How does a small protein grip a surface that is part grease and part hydrogen-bonding groups? Nonpolar side chains gain from being covered, but a hydroxyl or backbone amide pays for losing its water unless it finds a new partner. The target here, a STAS domain-containing protein from Nonomuraea, posed both problems to a 63-residue helical minibinder. Every structure and effect on binding below came from prediction, so each is a plausible guess and none a measurement.

Target sequence: MLRVTVRRDRSAVVVALKGELDLHTQPLAEDAFAQVLTETAPHPSGVIADLSELTFCDSTGLSALISARHRLAADGRPLVLAGVHDRVTQVLSLTGLDRVFGCYATVAEAASALDQDG

Starting binder: MSPEQRKAFEILRKRLGLSEKEAERARRSIEHAFKNPDFLRFFEEILAKNPERAYVLLIRFDL

The predicted pose of the binder on its target:
Amino acid sequence: MLRVTVRRDRSAVVVALKGELDLHTQPLAEDAFAQVLTETAPHPSGVIADLSELTFCDSTGLSALISARHRLAADGRPLVLAGVHDRVTQVLSLTGLDRVFGCYATVAEAASALDQDG
Amino acid sequence: MSPEQRKAFEILRKRLGLSEKEAERARRSIEHAFKNPDFLRFFEEILAKNPERAYVLLIRFDL
């Protein structure tokens, strides 16, 4: 089961993923990122995927995040990850995904980083 | 998946002690993810540098 919420935090948009991101639930995440692309004009400084309540993610879940990053980058918006815990940090480092995504411990830190560029 | 990728998957499946249900779930997840060319390109870059880490990514990523 996955719950996805979208909210604005200053100039950034936060997509919070709560629960399990897998083959069955990835359309919910994809829909949320598509909503950001169509409904959050004007010009957010970037998009934050909040992983603090994500309890499971497999290769389909990672694929969805990579695809979302690619689509947002084409629209000029970075996608960064927040709520990255010790175990998640280890996996991201081992896979090299930490060089693909900006990673932050909290949404507040991610939002501040995006605001400084804008 | 290539024959090499399937072989690596079976080794990791046994090492992680996946049940038949868990292995099928992972296989379906991997096959779906490979339909995404961005993910496939990323995965092949990791595989070329460190095959064992690439297959850990494919099977389970507990948060």
């Amino acid at each position: 089961m996955l719950r996805v919420t979208v909210r604005r935090d200053r100039s950034a948009v936060v997509v919070a993923l709560k629960g399990e991101l897998d083959l069955h639930t990835q359309p919910l995440a994809e829909d949320a990122f598509a909503q950001v692309l169509t409904e959050t004009a004007p010009h957010p400084s970037g998009v934050i995927a909040d992983l603090s309540e994500l309890t499971f993610c497999d290769s389909t879940g990672l694929s969805a995040l990579i695809s979302a990053r690619h689509r947002l980058a084409a629209d000029g918006r970075p996608l960064v990850l927040a709520g990255v815990h010790d175990r998640v940090t280890q996996v991201l480092s081992l896979t090299g995904l930490d060089r693909v995504f900006g990673c932050y411990a909290t949404v507040a830190e991610a939002a501040s980083a995006l605001d400084q560029d804008g | 998946m290539s024959p090499e990728q399937r072989k690596a998957f079976e080794i990791l499946r046994k090492r992680l002690g996946l049940s038949e249900k868990e292995a099928e779930r992972a296989r379906r997840s991997i096959e779906h993810a490979f339909k995404n060319p961005d993910f496939l390109r990323f995965f092949e870059e990791i595989l070329a540098k460190n095959p064992e880490r690439a297959y850990v990514l494919l099977i389970r990523f507990d948060l």

The site combined a polar stretch, target D58, S59, T60 and S63, with nonpolar side chains such as target V88, V91, L94 and L97, and a charged R87 alongside. Each step made several swaps in the parent sequence, the best design up to that point, and was judged against it.

Step 1 was S29A+D38F. Binder S29, in helix 2, had hydrogen-bonded to target D58, S59 and T60, while D38, in helix 3, lay against target H70. Swapping in the pair left a weaker predicted binder, with no dependable placement on the target. Alanine has no hydroxyl to offer that polar stretch, a possible cost, though the phenylalanine could also have been responsible.

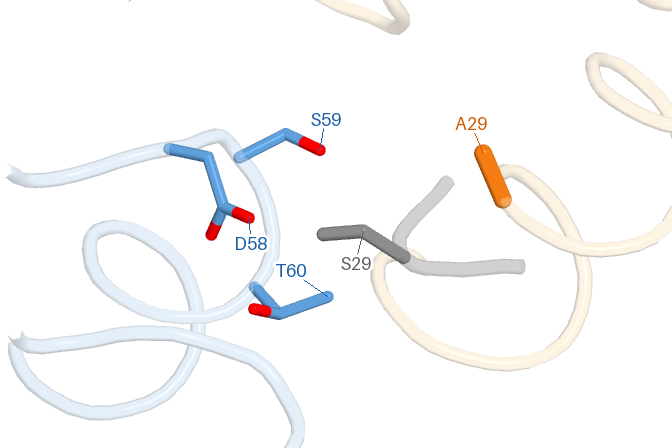
S29A beside target D58, S59 and T60, with the old side chain gray, the new one orange and target residues blue. Here and below, any dashes link polar atoms that lie close in one sampled model; some don't hold up in repeat predictions, and the text doesn't count them.

Step 2 tried D38T+F61E, again replacing the aspartate next to target H70. Binder F61, in the C-terminal loop, had rested on target C57, V88 and V91 and shared a backbone hydrogen bond with C57. In terms of binding, the variant was presumably inferior to the parent sequence. Its pose was uncertain, and losing the ring's nonpolar cover may have contributed.

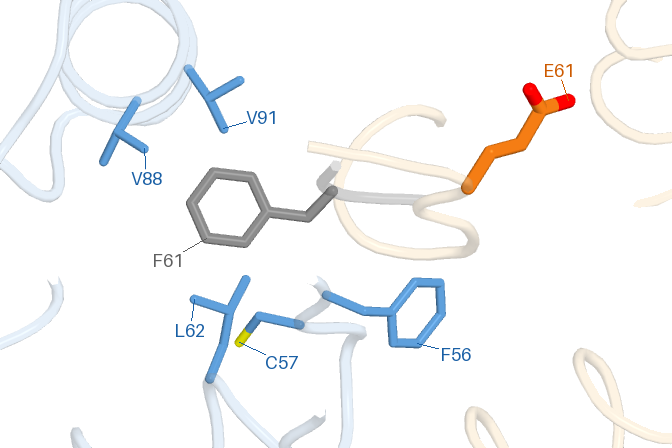
F61E overlaid on the parent's pose, near target C57, V88 and V91.

Step 3, N36V+F39I, changed two binder residues that met target S63: loop residue N36 through hydrogen bonds to its side chain and backbone, and F39 in helix 3 through packing. Predicted binding afterwards was far worse, and no reliable complex emerged. Valine cannot reproduce the hydrogen bonds of an amide side chain, which is one likely explanation.

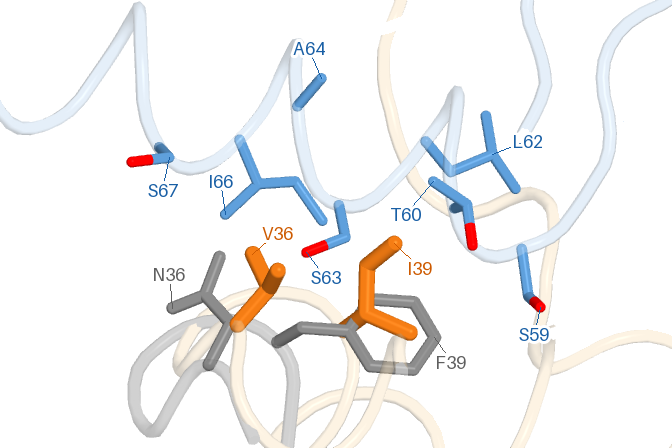
N36V+F39I overlaid on the parent's pose, near target S59, S63 and I66.

Step 4 made R28Q+A33Y in helix 2, where R28 had only grazed target L23 and A33 sat against target S59. Applied to the parent sequence, the swaps were computed to disfavor binding heavily. No trustworthy pose was found; a tyrosine probably needs more room than the methyl group had occupied.

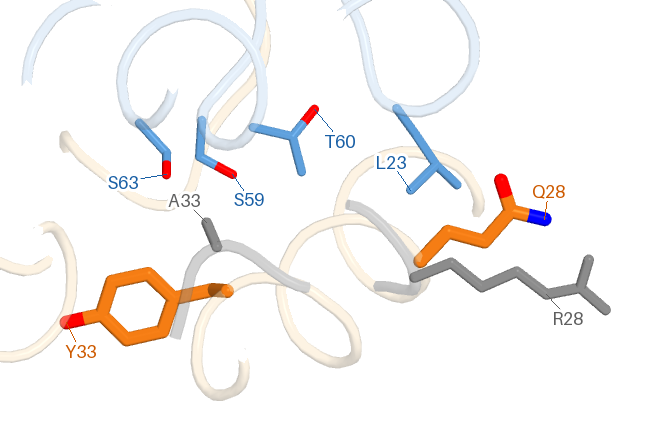
R28Q+A33Y with target L23, S59, T60 and S63.

Step 5 was R25T+L58S+R60L. Binder R25 had formed salt bridges with target E20 and D22 and, like binder R60, leaned on target F56; L58 in helix 4 just reached target S59. The trio left a much weaker predicted binder. With its placement unresolved, the loss could not be assigned to any one swap.

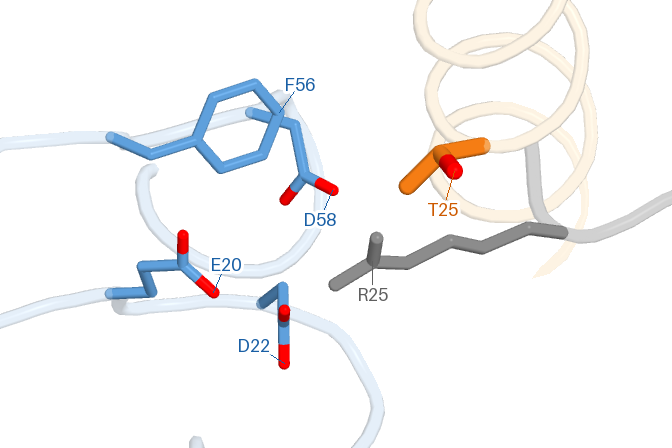
R25T with target E20, D22, F56 and D58.

Step 6 brought S29H+L57I+R60G. The serine had bonded to target D58, S59 and T60, the helix 4 leucine had touched target L62 and T95, and the loop arginine had lain on target F56. For binding, this design was presumably superior to the parent sequence. H29 hydrogen-bonded to and lay against target D58, I57 kept target T95 and made a backbone hydrogen bond with target S59, and G60 made little contact. Binder A33 gained a backbone bond to target S63, while R25 lost its salt bridges, which therefore seemed dispensable. Perhaps removing the arginine let the main chain settle against the polar stretch, though no swap was tested alone. All three were carried forward.

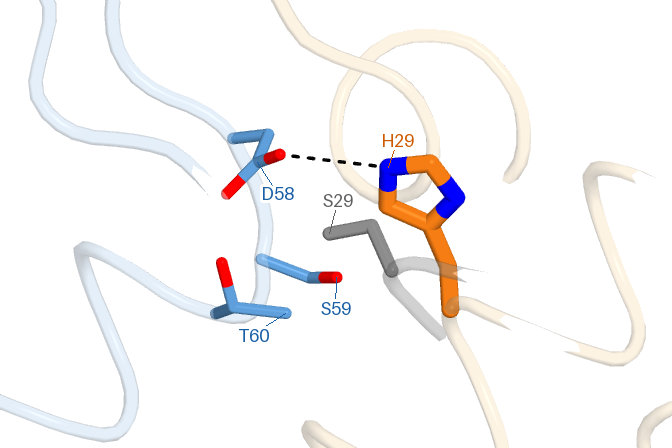
S29H with target D58, S59 and T60.

Step 7 tested F42Q+L58F. Binder F42, in helix 3, had covered target I66, L97 and V100 at the start and now met T95 in place of I66; the backbone of L58 now bonded to target S59. Modelled binding fell far below the parent's, without a credible pose. A bulky ring at 58 might have disturbed that backbone pairing, or glutamine might have suited the nonpolar patch poorly.

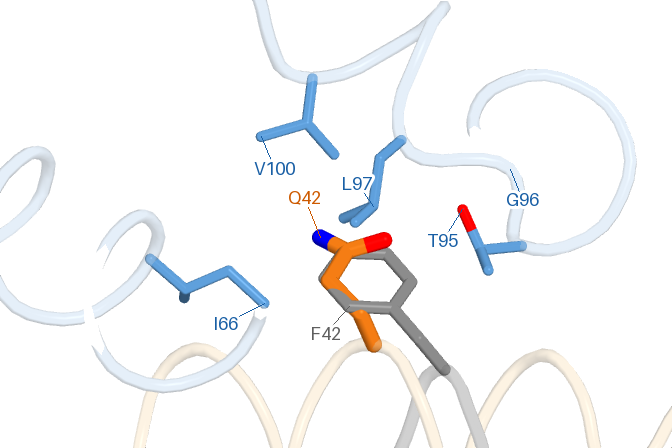
F42Q overlaid on the parent's pose, near target I66, T95, L97 and V100.

Step 8 introduced two lysines, R53K+L63K. Binder R53, in helix 4, had rested on target L94, and the terminal L63 had nestled among target L54, T55, R87 and V88, backbone-bonded to T55. The swaps strongly disfavored predicted binding and left the pose in doubt. Plausibly, lysine at 63 put a positive charge in a partly nonpolar niche beside the target's arginine.

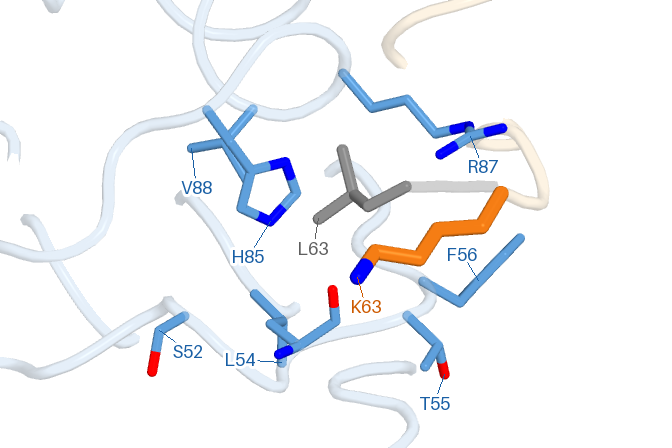
L63K with target L54, T55, R87 and V88.

Step 9 was G60N+F61L. Binder G60 had skimmed target F56, C57 and D58, and F61 now touched target C57, L62 and V91. Swapping these in gave a far weaker binder in the prediction, which settled on no clear arrangement. Glycine permits backbone angles that other residues resist, so the loop may have lost a useful shape.

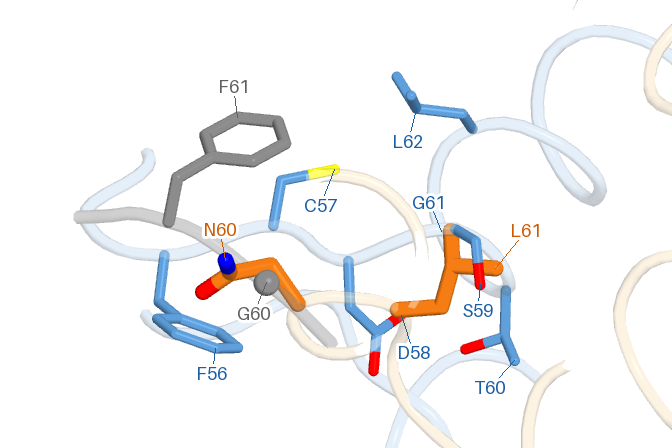
G60N+F61L overlaid on the parent's pose, near target F56, C57, D58 and L62.

Step 10, F61Y+D62F, altered the same ring and its neighbor, binder D62, whose backbone had bonded to target R87. As a binder, the variant was presumably far inferior to the parent sequence. It could not be placed with confidence. The added hydroxyl may have fitted badly, or the loss of an acid near the target's arginine may have hurt.

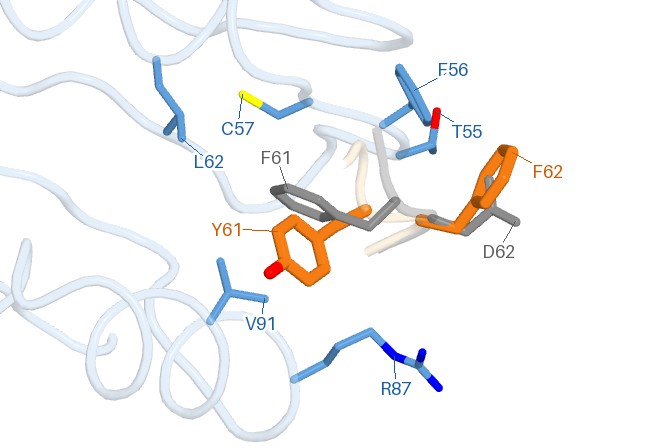
F61Y+D62F with target C57, L62, R87 and V91.

Step 11 combined H32N+F61H. Binder H32, in helix 2, had leaned on target L23, and F61 on target C57, L62 and V91. Computed binding was worse than the parent's. N32 still met target L23, and H61 kept the backbone bond to target C57 but lost the ring's packing. New contacts from binder D38 to target H70 and binder L63 to target F56 apparently did not compensate.

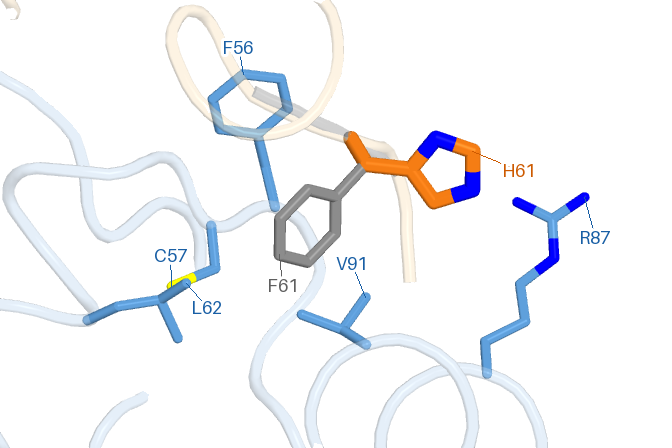
F61H with target C57, L62 and V91.

Step 12 made E45L+I46P+L58Q. In helix 3, E45 had brushed target R99 and I46 had contacted target T95; binder L58 supplied backbone bonding to target S59. These swaps were predicted to disfavor binding greatly, and no firm pose resulted. Proline lacks the amide hydrogen a helix needs, making it one suspect.

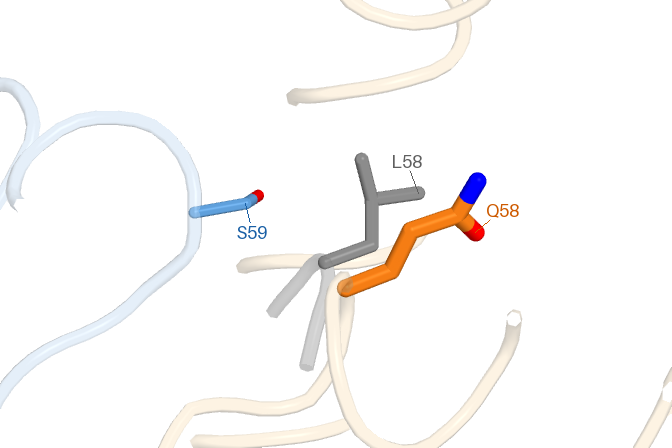
L58Q beside target S59.

Step 13 was A33K+D38S+I46G. Binder A33 had fitted against target S59 and T60 with its backbone bonded to target S63, D38 had scarcely reached target I66, and I46 had touched target T95. The combination left a much weaker expected binder with an undetermined pose. Lysine may have crowded position 33, as tyrosine perhaps did, while glycine removed the packing side chain at 46.

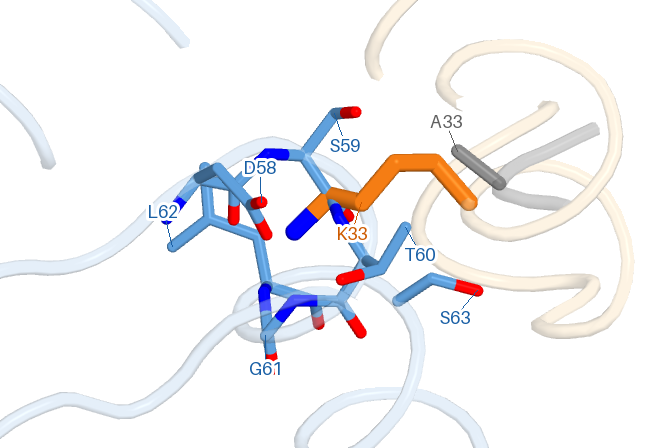
A33K overlaid on the parent's pose, near target S59, T60 and S63.

Step 14 tried D38E+R53E. The binder's aspartate had made only glancing contact with target I66, and its arginine had lain on target L94. In binding terms, the result was presumably far superior to the parent sequence. E53 kept the L94 contact and formed a salt bridge with target R87, whereas E38 merely grazed target V100. Binder I46 also reached target L94, and F61 lost target L62. Turning a like charge near R87 into an opposite one is the likeliest reason, although the swaps were not separated. Both entered the parent sequence.

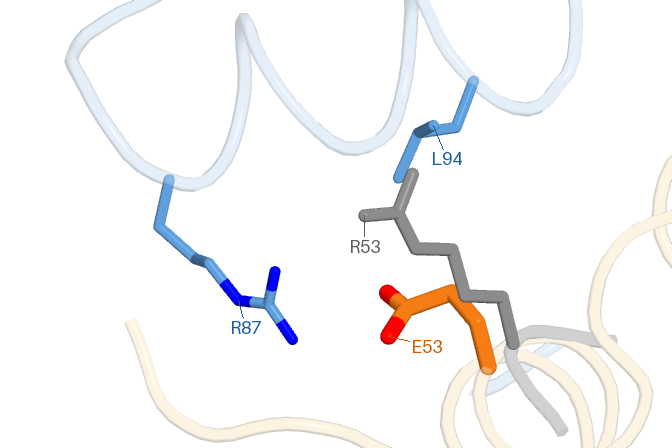
R53E with target R87 and L94.

Step 15 was H32I+F42G. The binder's histidine had touched target L23, and its phenylalanine target T95, L97 and V100. Predicted binding was better than the parent's. I32 spanned target L23 and T60, while G42 hardly reached the target. Binder N36 gained a bond to the backbone of target S63, I57 moved from target T95 to V91, and L63 picked up target H85. Isoleucine plausibly suited its nonpolar neighbor, but the contacts do not explain why losing the large ring was tolerated. Both swaps were kept.

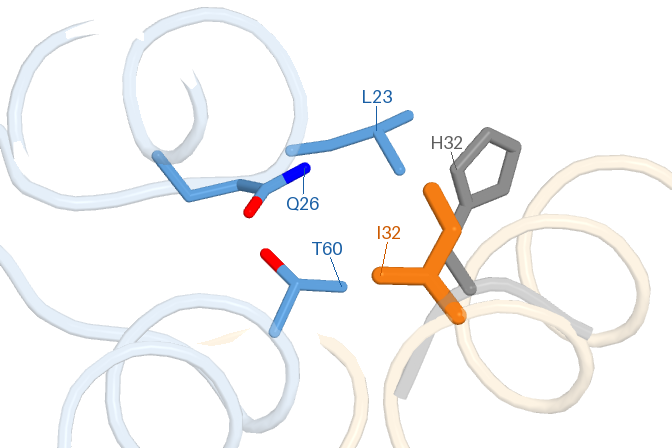
H32I with target L23, Q26 and T60.

Step 16 made N36R+F39I. Binder N36 now hydrogen-bonded to target S63 and S67 and touched target I66, while F39 lay against target S59. The pair sharply disfavored modelled binding. R36 lay along target I66 and H70 without those hydrogen bonds, I39 shifted to target L62 and I66, and binder K35 lost a salt bridge with target E30. Losing the amide seems a likely cause, but F39I accompanied both replacements of N36 and could share the blame.

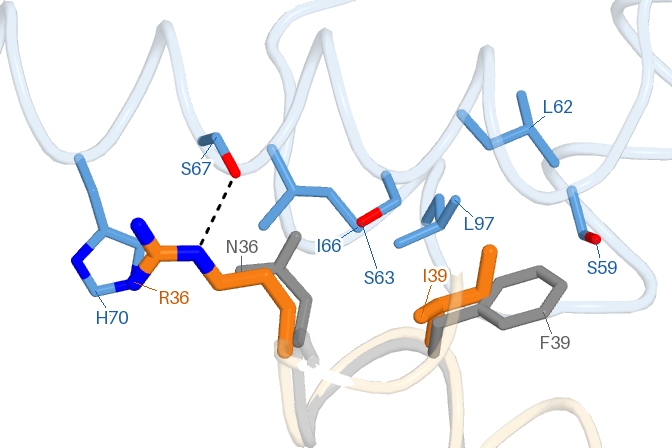
N36R+F39I with target S59, L62, S63, I66, S67 and H70.

Step 17, F39L+F61D, replaced the binder ring on target S59 and the one now on target C57, R87 and V91. It left an about equally good predicted binder. L39 touched target S59, L62, S63 and T95; D61 kept the backbone bond to target C57 and formed a salt bridge with R87; binder L63 lost target H85. New packing and charge pairing may have offset the missing rings. The parent sequence stayed unchanged.

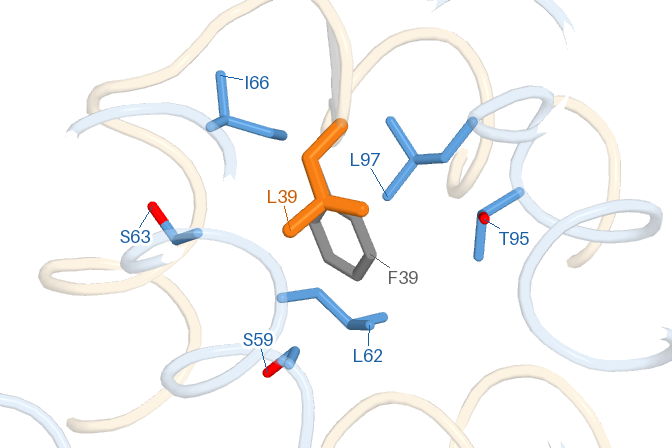
F39L with target S59, L62, S63 and T95.

Step 18 was K35R+L58E+F61N. Binder K35, in helix 2, had paired with target E30, while L58 and F61 made backbone bonds to target S59 and C57 respectively. The variant was presumably far inferior in binding, and its position on the target was unclear. Asparagine offered neither a ring nor a charge for target R87, and glutamate may have disrupted the binder around 58.

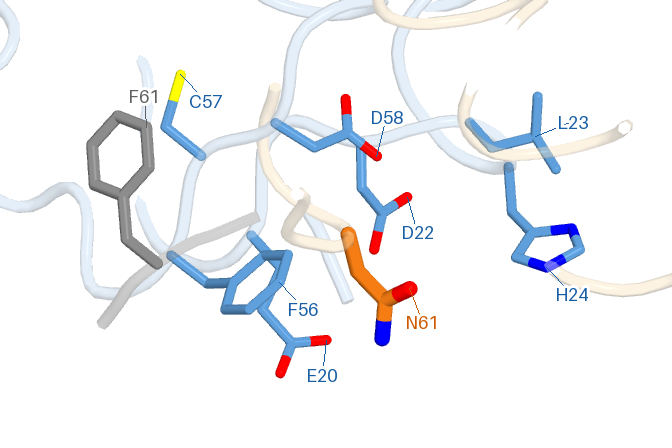
F61N overlaid on the parent's pose, near target F56, C57 and D58.

Step 19 tested A33N+I57M. Binder A33 had sat against target S59, backbone-bonded to target S63, and I57 had touched target V91, backbone-bonded to target S59. Expected binding was far worse than the parent's, with no convincing pose. Crowding at 33 again seems plausible, though methionine's effect could not be separated.

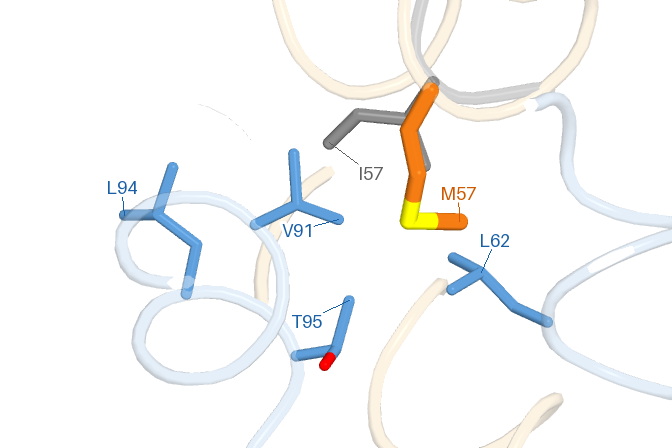
I57M with target L62, V91, L94 and T95.

The best design overall came from step 15, carrying S29H+H32I+D38E+F42G+R53E+L57I+R60G. It was predicted to bind far better than the starting binder, with a confidently modelled interface.

Final binder: MSPEQRKAFEILRKRLGLSEKEAERARRHIEIAFKNPEFLRGFEEILAKNPEEAYVILIGFDL

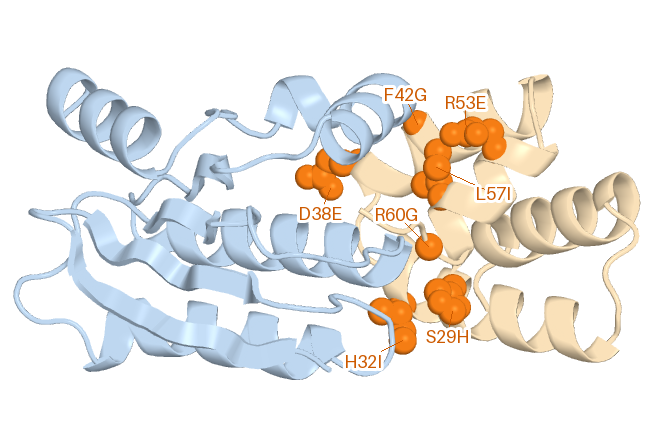
The final complex, with the target pale blue, the binder pale orange and side chains that differ from the start as orange spheres.

For this target, the predictions favored a binder whose main chain pairs closely with the site: binder 57 and 58 with target S59, 61 with C57, and 63 with T55. Along the polar stretch they favored histidine at binder 29 for target D58, a small alanine at 33, asparagine at 36 for target S63 and S67, and glycine at 60 in the nearby loop. Favored charges were glutamate at binder 53 facing target R87 and lysine at 35 facing target E30, with glutamate at 38 hydrogen-bonding to target H70 in the final model.

Nonpolar cover came from isoleucines at binder 32, 46 and 57, over target L23, L94 and V91 respectively, from leucine at 63, and from phenylalanines at 39 and 61. Leucine at 39 with aspartate at 61 was a comparable alternative, and position 42 needed no ring. The predictions argued against bulk at 33, isoleucine at 39, proline or glycine at 46, lysine at 63, and the replacements tried for N36 and L58. Since swaps always came in groups, each of these preferences remains an inference.